# Substitutions in an antibody Fv modelled against a Sphingobacteriaceae helix-turn-helix protein

The target is a helix-turn-helix protein from Sphingobacteriaceae.

Target sequence: MTNATGLKIKAIAANIRNKREKKNYTQEYLAYKLSISQNAYSKIELGYTKITLERLFQIAEILEVDAVSLINSD

Starting Fv, numbered sequentially along each chain: VH: DVQLQESGPGLVKPSQSLSLTCSVTGYSITSGYKWSWIRQFPGNKLEWMGYINYDGSTFFNPSLKSRFSITRDTSKNQFFLKLNSVTTEDTATYYCTRISDSYEAMDFWGQGTSVTVSS VL: DIQLTQTTSSLSASLGDRVTISCRASQDVYRLMNWYQQKPDGTVKLLIYYASKLQSGVPSRFTASGSGRDYSLAISNLEQEDIATYFCQQNAMYPFTFGGGTKLEIK

Folding the sequences together gives this model.
């Protein structure tokens, strides 16, 4: 329902992208590690796809970051 | 059919800026994909320079010094490479390419434009 | 950066032959390897993506395989139009990097 929730989802997606790019990982590599298509992974980073908590933790593990850092803009 | 075509000067003097244009037909550069520049040096070595994403964000080859930018004009369906302070080591054939969303490979290439940096 | 080594810089073969071009990565690239063909006039096209998947419009006489660090491209029943330079390229990590190329000539 809320625009505030939608903005938060896009912020999380942007944090995921920033952390991935900092590691110099490609989207295809993340997709490979998650066992999904690159197209499906790309939608996660755009904020077009809802992600589960399980998926968020998996991404944090691959990126070697604390999952809290993906939720907070810092 | 998607087509990419490079244009720009073939000869540039040292210390000047090199500006290249990629004109895209058959697909809007704001609708998807990453739009990329690659150069090929004498001796065949290929070097990926970076891309501009369909949303306008950019990512540059981390191994290159920040002497260049990639920008776009969405109204003309064009994207650009600008390389500052060129030297003879920037002599190359420059290609623009599209990077596929599905598998991150360069699935369409322009014809290439030869650039010589010389006095 | 991930280095890709194509140890054979040029090959000479006869029409109808089968040739194999090798590419070795400096580290595991998880089958995230692509192959390109560059014709003598400079035009480039994608042949193979994800180690072994054939791009649309590419003849089935092109095949590819590999895993880990070692990849290869094979061309069966060589035709005159196969005169070109072949490049491997990895997309596991930025920057995207290319092998040095293998030039194929028909004798």
């Amino acid at each position: 329902m809320t625009n505030a929730t939608g903005l938060k989802i896009k912020a999380i997606a942007a944090n995921i992208r920033n952390k991935r790019e900092k590691k110099n990982y490609t989207q295809e590599y993340l997709a490979y590690k998650l066992s999904i298509s690159q197209n499906a992974y790309s939608k996660i980073e755009l904020g077009y796809t809802k992600i589960t908590l399980e998926r968020l933790f998996q991404i944090a593990e691959i990126l070697e970051v604390d999952a809290v850092s993906l939720i907070n803009s810092d | 059919d998607v087509q990419l075509q490079e244009s720009g000067p073939g000869l540039v003097k040292p210390s000047q800026s090199l500006s290249l244009t990629c004109s895209v037909t058959g697909y809007s550069i704001t609708s998807g994909y990453k739009w990329s520049w690659i150069r090929q040096f004498p001796g065949n070595k290929l070097e990926w320079m970076g891309y501009i994403n369909y949303d306008g964000s950019t990512f540059f080859n981390p191994s290159l010094k920040s002497r260049f930018s990639i920008t776009r004009d969405t109204s003309k369906n064009q994207f650009f490479l600008k390389l500052n302070s060129v030297t003879t080591e920037d002599t190359a054939t420059y290609y623009c390419t599209r990077i596929s969303d599905s598998y991150e490979a360069m699935d369409f290439w322009g014809q290439g434009t030869s650039v010589t940096v010389s006095s | 950066d991930i280095q890709l080594t194509q140890t054979t810089s040029s090959l000479s073969a006869s029409l109808g032959d089968r040739v194999t071009i090798s590419c070795r990565a400096s580290q595991d690239v998880y089958r995230l390897m692509n192959w390109y063909q560059q014709k003598p006039d400079g035009t480039v096209k994608l042949l193979i993506y994800y180690a072994s998947k054939l791009q649309s419009g590419v003849p089935s006489r092109f095949t590819a395989s590999g895993s880990g660090r070692d990849y290869s491209l094979a061309i069966s029943n060589l035709e005159q139009e196969d005169i070109a330079t072949y490049f491997c390229q990895q997309n596991a990590m930025y920057p995207f990097t290319f092998g040095g190329g293998t030039k194929l000539e028909i004798k």

No design here has been made or assayed, and all structures and binding effects are computed.

## Heavy-chain Glu104→Ser + light-chain Tyr30→Pro + Leu32→Met + Asn91→Ser

Predicted affinity increases with these four substitutions relative to the starting Fv, and the variant becomes the working design. In CDR-L1, the flexible Met32 adds target Tyr32 to leucine's contacts with Glu28 and Tyr29, while Pro30 still packs against both tyrosines. Ser91 in CDR-L3 keeps the backbone hydrogen bond to target Thr26. In CDR-H3, Ser104 hydrogen-bonds to target Glu28 but gives up Gln27, and heavy-chain Tyr54 loses target Leu46. Broader packing by methionine may help, although no substitution is isolated.

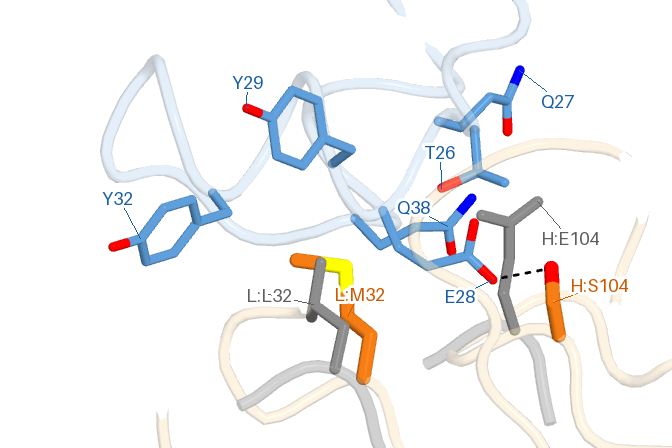
Heavy-chain Glu104→Ser and light-chain Leu32→Met near target Gln27, Glu28, Tyr29 and Tyr32, with old side chains gray, new ones orange and target residues blue. These views use one predicted model apiece and draw its polar contacts as dashes; a bond that most other predictions lack is treated as absent in the text.

## Heavy-chain Ser57→Glu + Tyr103→Arg

The Ser57→Glu + Tyr103→Arg variant is predicted to bind less avidly than the working design and is set aside. Ser57 in CDR-H2 had grazed target Arg17, and Tyr103 in CDR-H3 had made a backbone hydrogen bond to target Glu28. Both new charges look complementary to those neighbours, but the variant has no reliable pose to explain the loss.

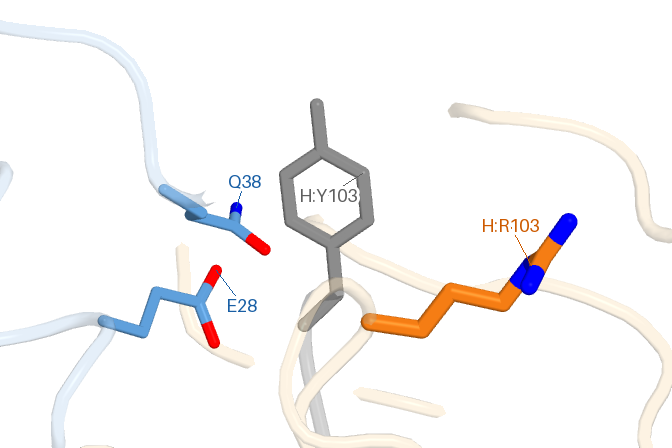
Heavy-chain Tyr103→Arg with target Glu28 and Gln38.

## Heavy-chain Asn53→Tyr + Ser104→Glu

With Asn53→Tyr + Ser104→Glu, predicted binding goes up, and both are carried forward. In CDR-H2, Asn53 only brushed target Arg17, whereas the longer tyrosine packs against it and hydrogen-bonds to Gln27. The restored Glu104 bonds to the backbone of target Gln27 and Glu28, suggesting that it can accept backbone hydrogen bonds despite the nearby like charge. Elsewhere in the heavy chain, Lys34 gains a hydrogen bond to target Gln27, Tyr54 regains Leu46 and Tyr103 packs against Glu28.

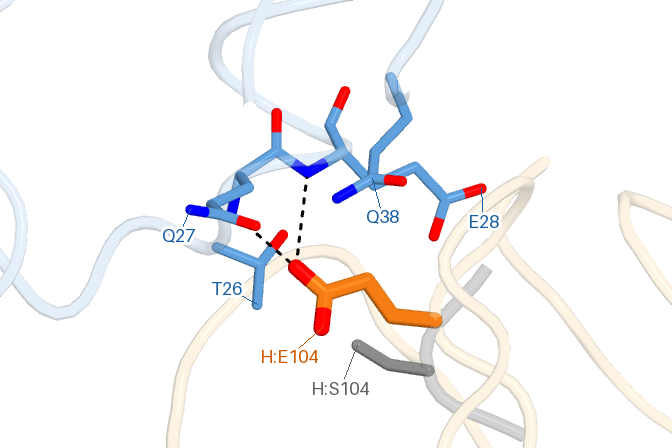
Heavy-chain Ser104→Glu with target Thr26, Gln27, Glu28 and Gln38.

## Light-chain Tyr94→Trp

Tyr94→Trp puts predicted binding far below that of the working design, so tyrosine stays. This CDR-L3 residue lies along the target loop formed by Asn24, Tyr25 and Thr26. Tryptophan keeps the main-chain hydrogen bond to Asn24 but packs only against Thr26. Heavy-chain Tyr53 also loses both its contacts, although Glu104 gains target Gln38. The larger ring probably fits the loop poorly.

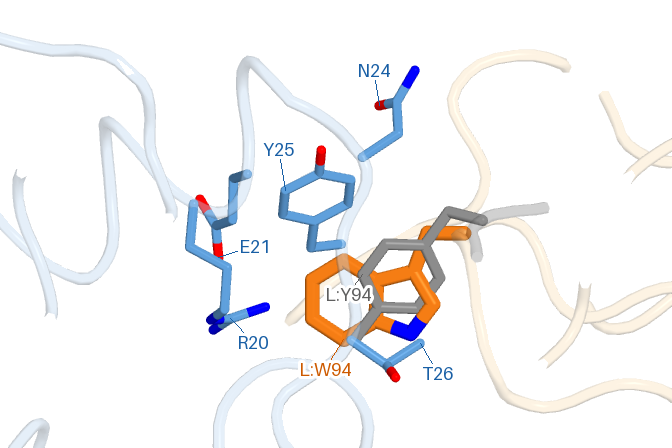
Light-chain Tyr94→Trp beside target Asn24, Tyr25 and Thr26.

## Heavy-chain Tyr53→Asn + Ser102→Thr + light-chain Pro30→Phe + Met32→Leu

Introducing these four substitutions is expected to lower binding sharply, and none is kept. They replace heavy-chain Tyr53 at target Arg17 and Gln27, the marginal heavy-chain Ser102 near Gln38 and Asn39, and both CDR-L1 residues that cover target Tyr32. No dependable pose emerges, so the cause is unresolved.

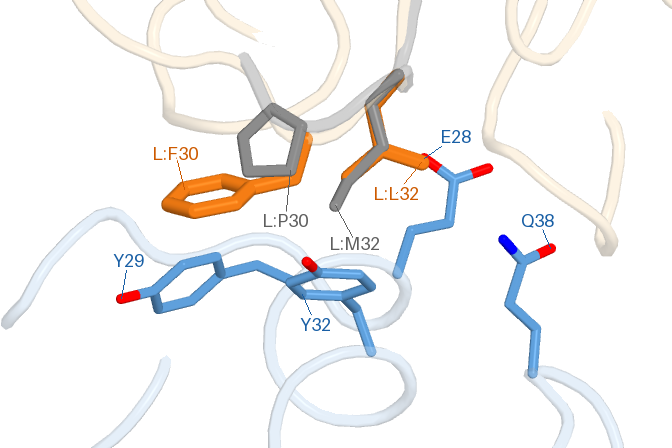
Light-chain Met32→Leu and Pro30→Phe with target Glu28, Tyr29 and Tyr32.

## Heavy-chain Phe59→Arg + light-chain Ser91→Lys

Predicted affinity decreases steeply following Phe59→Arg + Ser91→Lys, and the working design stands. Phe59 in CDR-H2 had packed against target Glu21, and Ser91 had hydrogen-bonded to Thr26 and Glu28. The complex cannot be modelled with confidence. Long cationic side chains may fail to replace a flat ring or a compact hydroxyl, even beside glutamates.

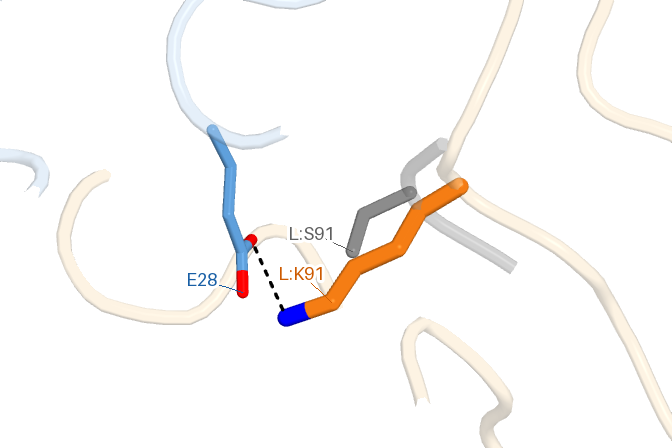
Light-chain Ser91→Lys with target Glu28.

## Heavy-chain Tyr53→Ala + Asp101→His

The Tyr53→Ala + Asp101→His variant is expected to bind far less avidly than the working design and is dropped. His101 in CDR-H3 makes a backbone hydrogen bond to target Gln38, which aspartate only skimmed, but Ala53 has no stable contact. In the heavy chain, Lys34 also loses target Gln27, Tyr54 loses Leu46 and Glu104 loses a backbone bond to Glu28. These losses plausibly outweigh the new bond.

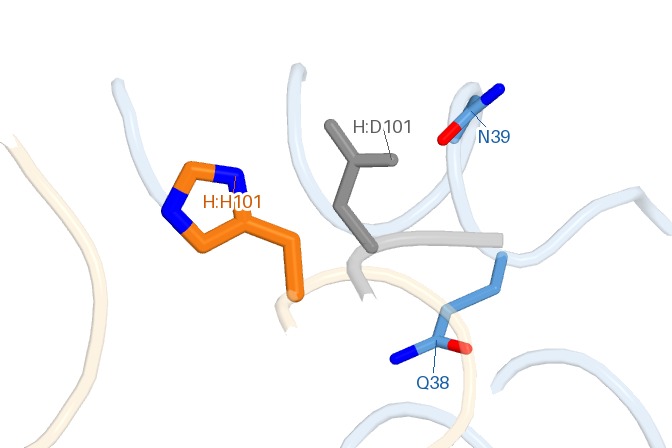
Heavy-chain Asp101→His with target Gln38 and Asn39.

## Heavy-chain Tyr53→Asp + Tyr54→Arg + Asp101→Ile + light-chain Tyr50→Leu

With this set, predicted binding goes down markedly, and the working design is unchanged. Arg54 keeps target Leu46 and adds hydrogen bonds to Asn39 and Ser42, while Ile101 packs against Asn39. However, Asp53 hardly reaches target Arg17 despite its opposite charge, and heavy-chain Tyr103 stops packing against Glu28. Position 50 in CDR-L2 remains peripheral. The added contacts apparently do not compensate for the changes as a whole.

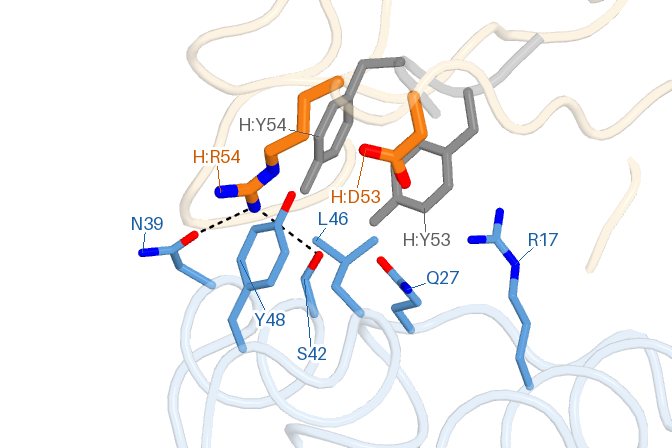
Heavy-chain Tyr53→Asp and Tyr54→Arg with target Arg17, Gln27, Asn39, Ser42 and Leu46.

## Heavy-chain Tyr53→Arg

Tyr53→Arg lowers predicted binding relative to the working design and is not retained. Tyrosine's packing against target Arg17 and its hydrogen bond to Gln27 give way to a positive charge close to Arg17. Both lost contact and repulsion may contribute.

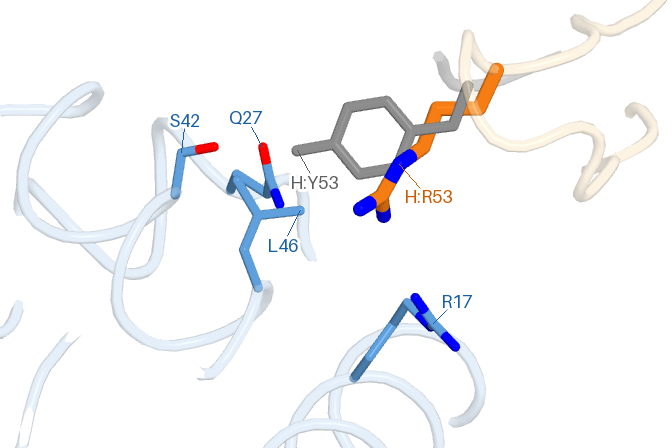
Heavy-chain Tyr53→Arg with target Arg17, Gln27, Ser42 and Leu46.

## Heavy-chain Glu104→Tyr

Introducing Glu104→Tyr is expected to lower binding, so glutamate remains. The ring packs against target Thr26 and Glu28 and keeps a hydrogen bond to the Gln27 backbone, but the bonds to Glu28 disappear. Heavy-chain Lys34 and Tyr53 both lose target Gln27, and Tyr53 also leaves Arg17. A bulky ring seems to disturb this polar network.

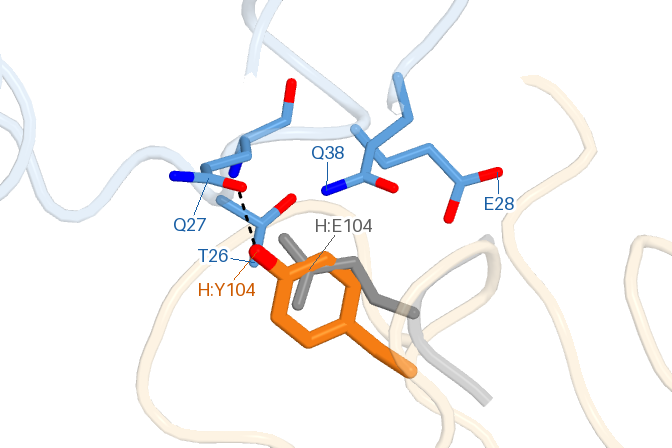
Heavy-chain Glu104→Tyr with target Thr26, Gln27, Glu28 and Gln38.

## Heavy-chain Lys34→Glu + light-chain Pro30→Tyr + Met32→Phe + Ser91→Asn

Predicted affinity decreases greatly with these four substitutions, which are discarded. They reverse the charge of the CDR-H1 lysine that bonds to target Gln27 and enlarge the light-chain residues facing Glu28, Tyr29 and Tyr32, but yield no trustworthy pose. Tyr30 and Asn91 were accommodated in the starting Fv, which tentatively points to Glu34 or Phe32.

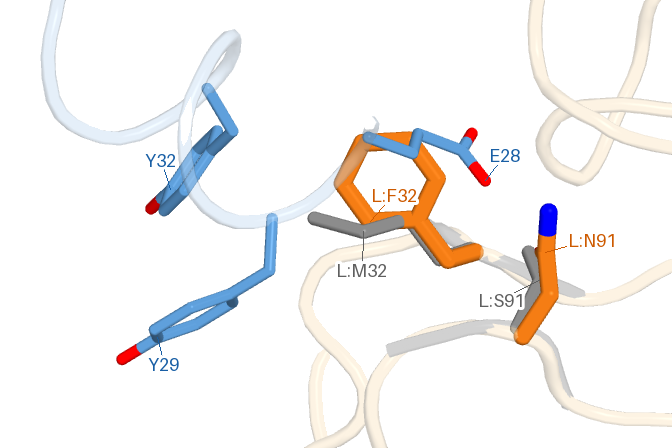
Light-chain Met32→Phe and Ser91→Asn, overlaid on the earlier design's pose, with target Glu28, Tyr29 and Tyr32.

## Heavy-chain Tyr53→Ser

The Tyr53→Ser variant is predicted to bind less avidly than the working design and is set aside. Serine keeps a hydroxyl but makes no consistent contact with target Arg17 or Gln27. Together with the arginine result, this suggests that the position benefits from a large, uncharged side chain.

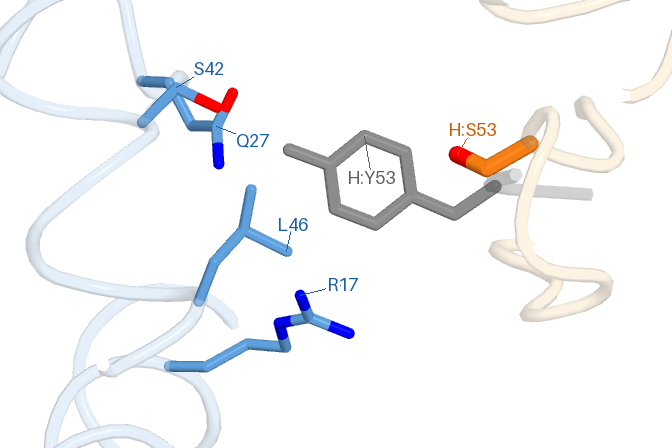
Heavy-chain Tyr53→Ser with target Arg17, Gln27, Ser42 and Leu46.

## Light-chain Ala92→Asp

With Ala92→Asp, predicted binding falls steeply, and alanine is kept. Ala92 in CDR-L3 makes a backbone hydrogen bond to target Thr26, while the variant cannot be placed reliably. A carboxylate this close to the target may shed water without finding a partner, although no modelled contact confirms this.

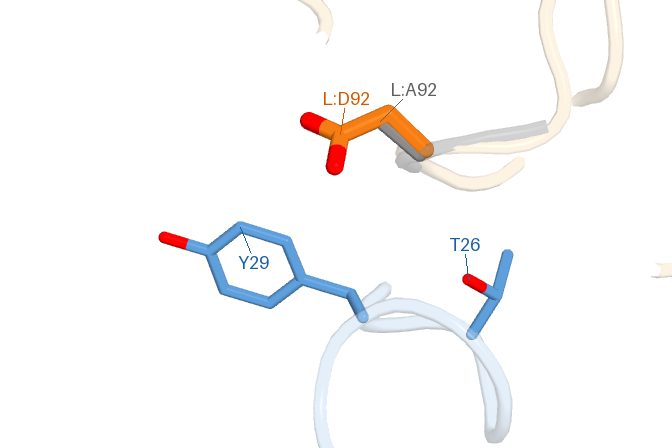
Light-chain Ala92→Asp, overlaid on the earlier design's pose, with target Thr26 and Tyr29.

## Heavy-chain Asp101→Glu + Glu104→His + light-chain Tyr50→Lys + Ala92→Val

These four substitutions leave predicted binding far below that of the working design and are not adopted. Val92 keeps backbone bonding to target Thr26 and adds packing against Tyr29, while Glu101 and Lys50 stay marginal. His104 merely packs against Thr26, forfeiting glutamate's hydrogen bonds. Heavy-chain Lys34 and Tyr53 lose their bonds to target Gln27, and Tyr54 loses Leu46. Disruption around Gln27 is a plausible cause, as with Glu104→Tyr.

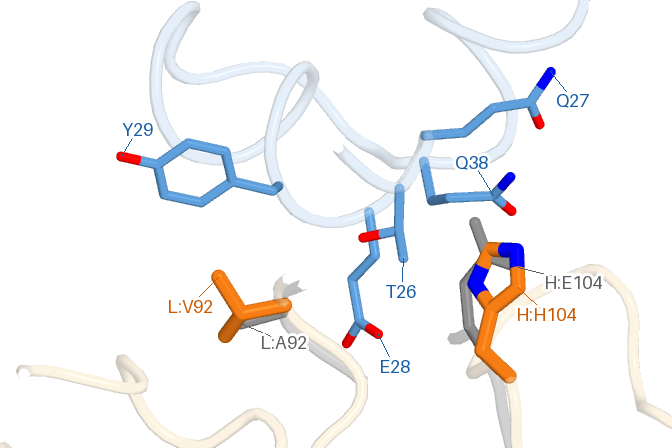
Heavy-chain Glu104→His and light-chain Ala92→Val with target Thr26, Gln27, Glu28 and Tyr29.

## Heavy-chain Lys34→Tyr + light-chain Pro30→Tyr + Met32→Ile + Ser91→Pro

Introducing this set is expected to lower binding substantially, and the working design stands. Tyr34 preserves the bond to target Gln27, Tyr30 adds Tyr29, and heavy-chain Glu104 gains contacts with Thr26, Gln27 and Gln38. However, the shorter, branched Ile32 loses both target tyrosines, and Pro91 lacks the hydroxyl to bond to Glu28. Heavy-chain Tyr53 also loses its Gln27 bond and Tyr103 its Glu28 packing. The light-chain losses may matter, but they are not isolated.

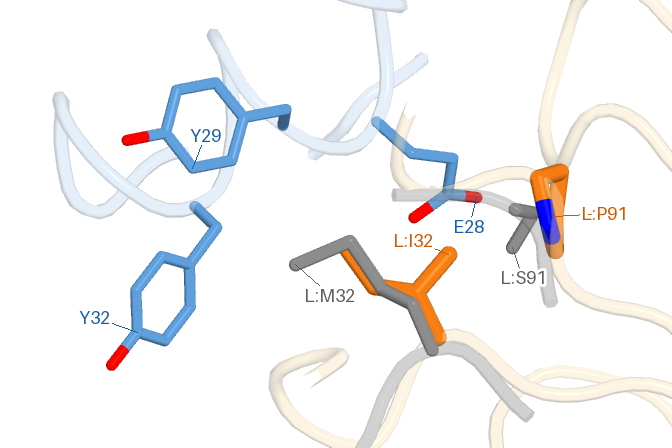
Light-chain Met32→Ile and Ser91→Pro with target Glu28, Tyr29 and Tyr32.

## Heavy-chain Phe59→Lys + Ser102→Thr + light-chain Met32→Leu + Tyr94→Ser

Predicted affinity decreases sharply following these substitutions, and none is carried forward. They remove the rings that pack against target Glu21 and the Asn24–Thr26 loop, shorten the side chain facing Tyr32, and alter a marginal contact near Gln38. Lost aromatic packing is a reasonable suspect, but no credible pose is available to check it.

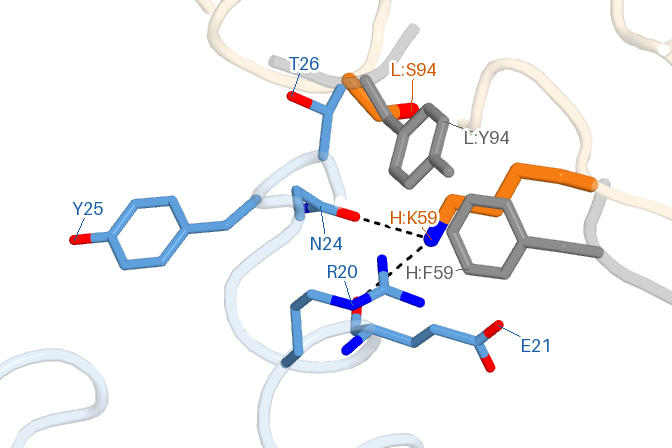
Light-chain Tyr94→Ser and heavy-chain Phe59→Lys with target Glu21, Asn24, Tyr25 and Thr26.

## Heavy-chain Tyr54→Phe

The Tyr54→Phe variant is expected to bind far more avidly than the working design and replaces it. This CDR-H2 ring still packs against target Leu46. Heavy-chain Glu104 gains packing against target Gln38, while Tyr53 loses its hydrogen bond to Gln27. Removing a hydroxyl beside a hydrophobic residue may reduce the cost of burial, but the contacts alone do not explain so large a gain.

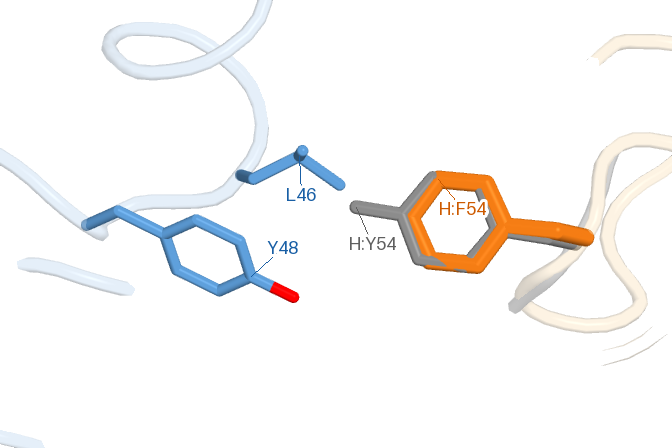
Heavy-chain Tyr54→Phe with target Leu46 and Tyr48.

## Final design

The best design combines heavy-chain Asn53→Tyr + Tyr54→Phe with light-chain Tyr30→Pro + Leu32→Met + Asn91→Ser. It has a confidently modelled interface and is predicted to bind far better than the starting Fv.

Final sequence: VH: DVQLQESGPGLVKPSQSLSLTCSVTGYSITSGYKWSWIRQFPGNKLEWMGYIYFDGSTFFNPSLKSRFSITRDTSKNQFFLKLNSVTTEDTATYYCTRISDSYEAMDFWGQGTSVTVSS VL: DIQLTQTTSSLSASLGDRVTISCRASQDVPRMMNWYQQKPDGTVKLLIYYASKLQSGVPSRFTASGSGRDYSLAISNLEQEDIATYFCQQSAMYPFTFGGGTKLEIK

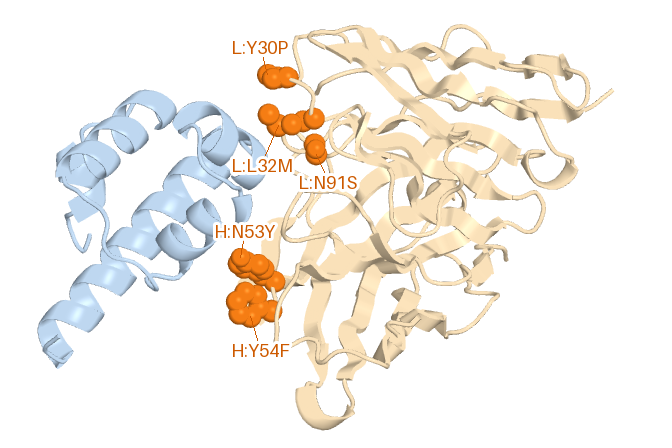
The final complex, with the target pale blue, the binder pale orange and side chains that differ from the start as orange spheres.

## What the target wants from a binder

At the target's Asn24–Thr26 loop, the predictions favor backbone hydrogen bonds from light-chain Ser91, Ala92 and Tyr94, with packing from Met93, Tyr94 and Phe96. At target Gln27 and Glu28, they favor hydrogen bonds from heavy-chain Lys34 and Glu104 and light-chain Ser91, with packing from heavy-chain Tyr103. Light-chain Met32 and Pro30 supply nonpolar cover around target Tyr29 and Tyr32, although their individual contributions are untested.

In the heavy chain, the predictions favor phenylalanine at 54 against target Leu46. The final model also retains Phe59 against Glu21, an Asp55 salt bridge to Arg17 and a Ser57 hydrogen bond to the same arginine. Tyrosine is preferred to arginine or serine at 53, even though its Gln27 bond is absent from the final model.

The predictions disfavor tryptophan at light-chain 94, aspartate at light-chain 92 and tyrosine at heavy-chain 104. Designs that add a charge opposite to a nearby target residue also fare worse, though always with other substitutions present, so charge pairing alone appears a poor guide on this surface.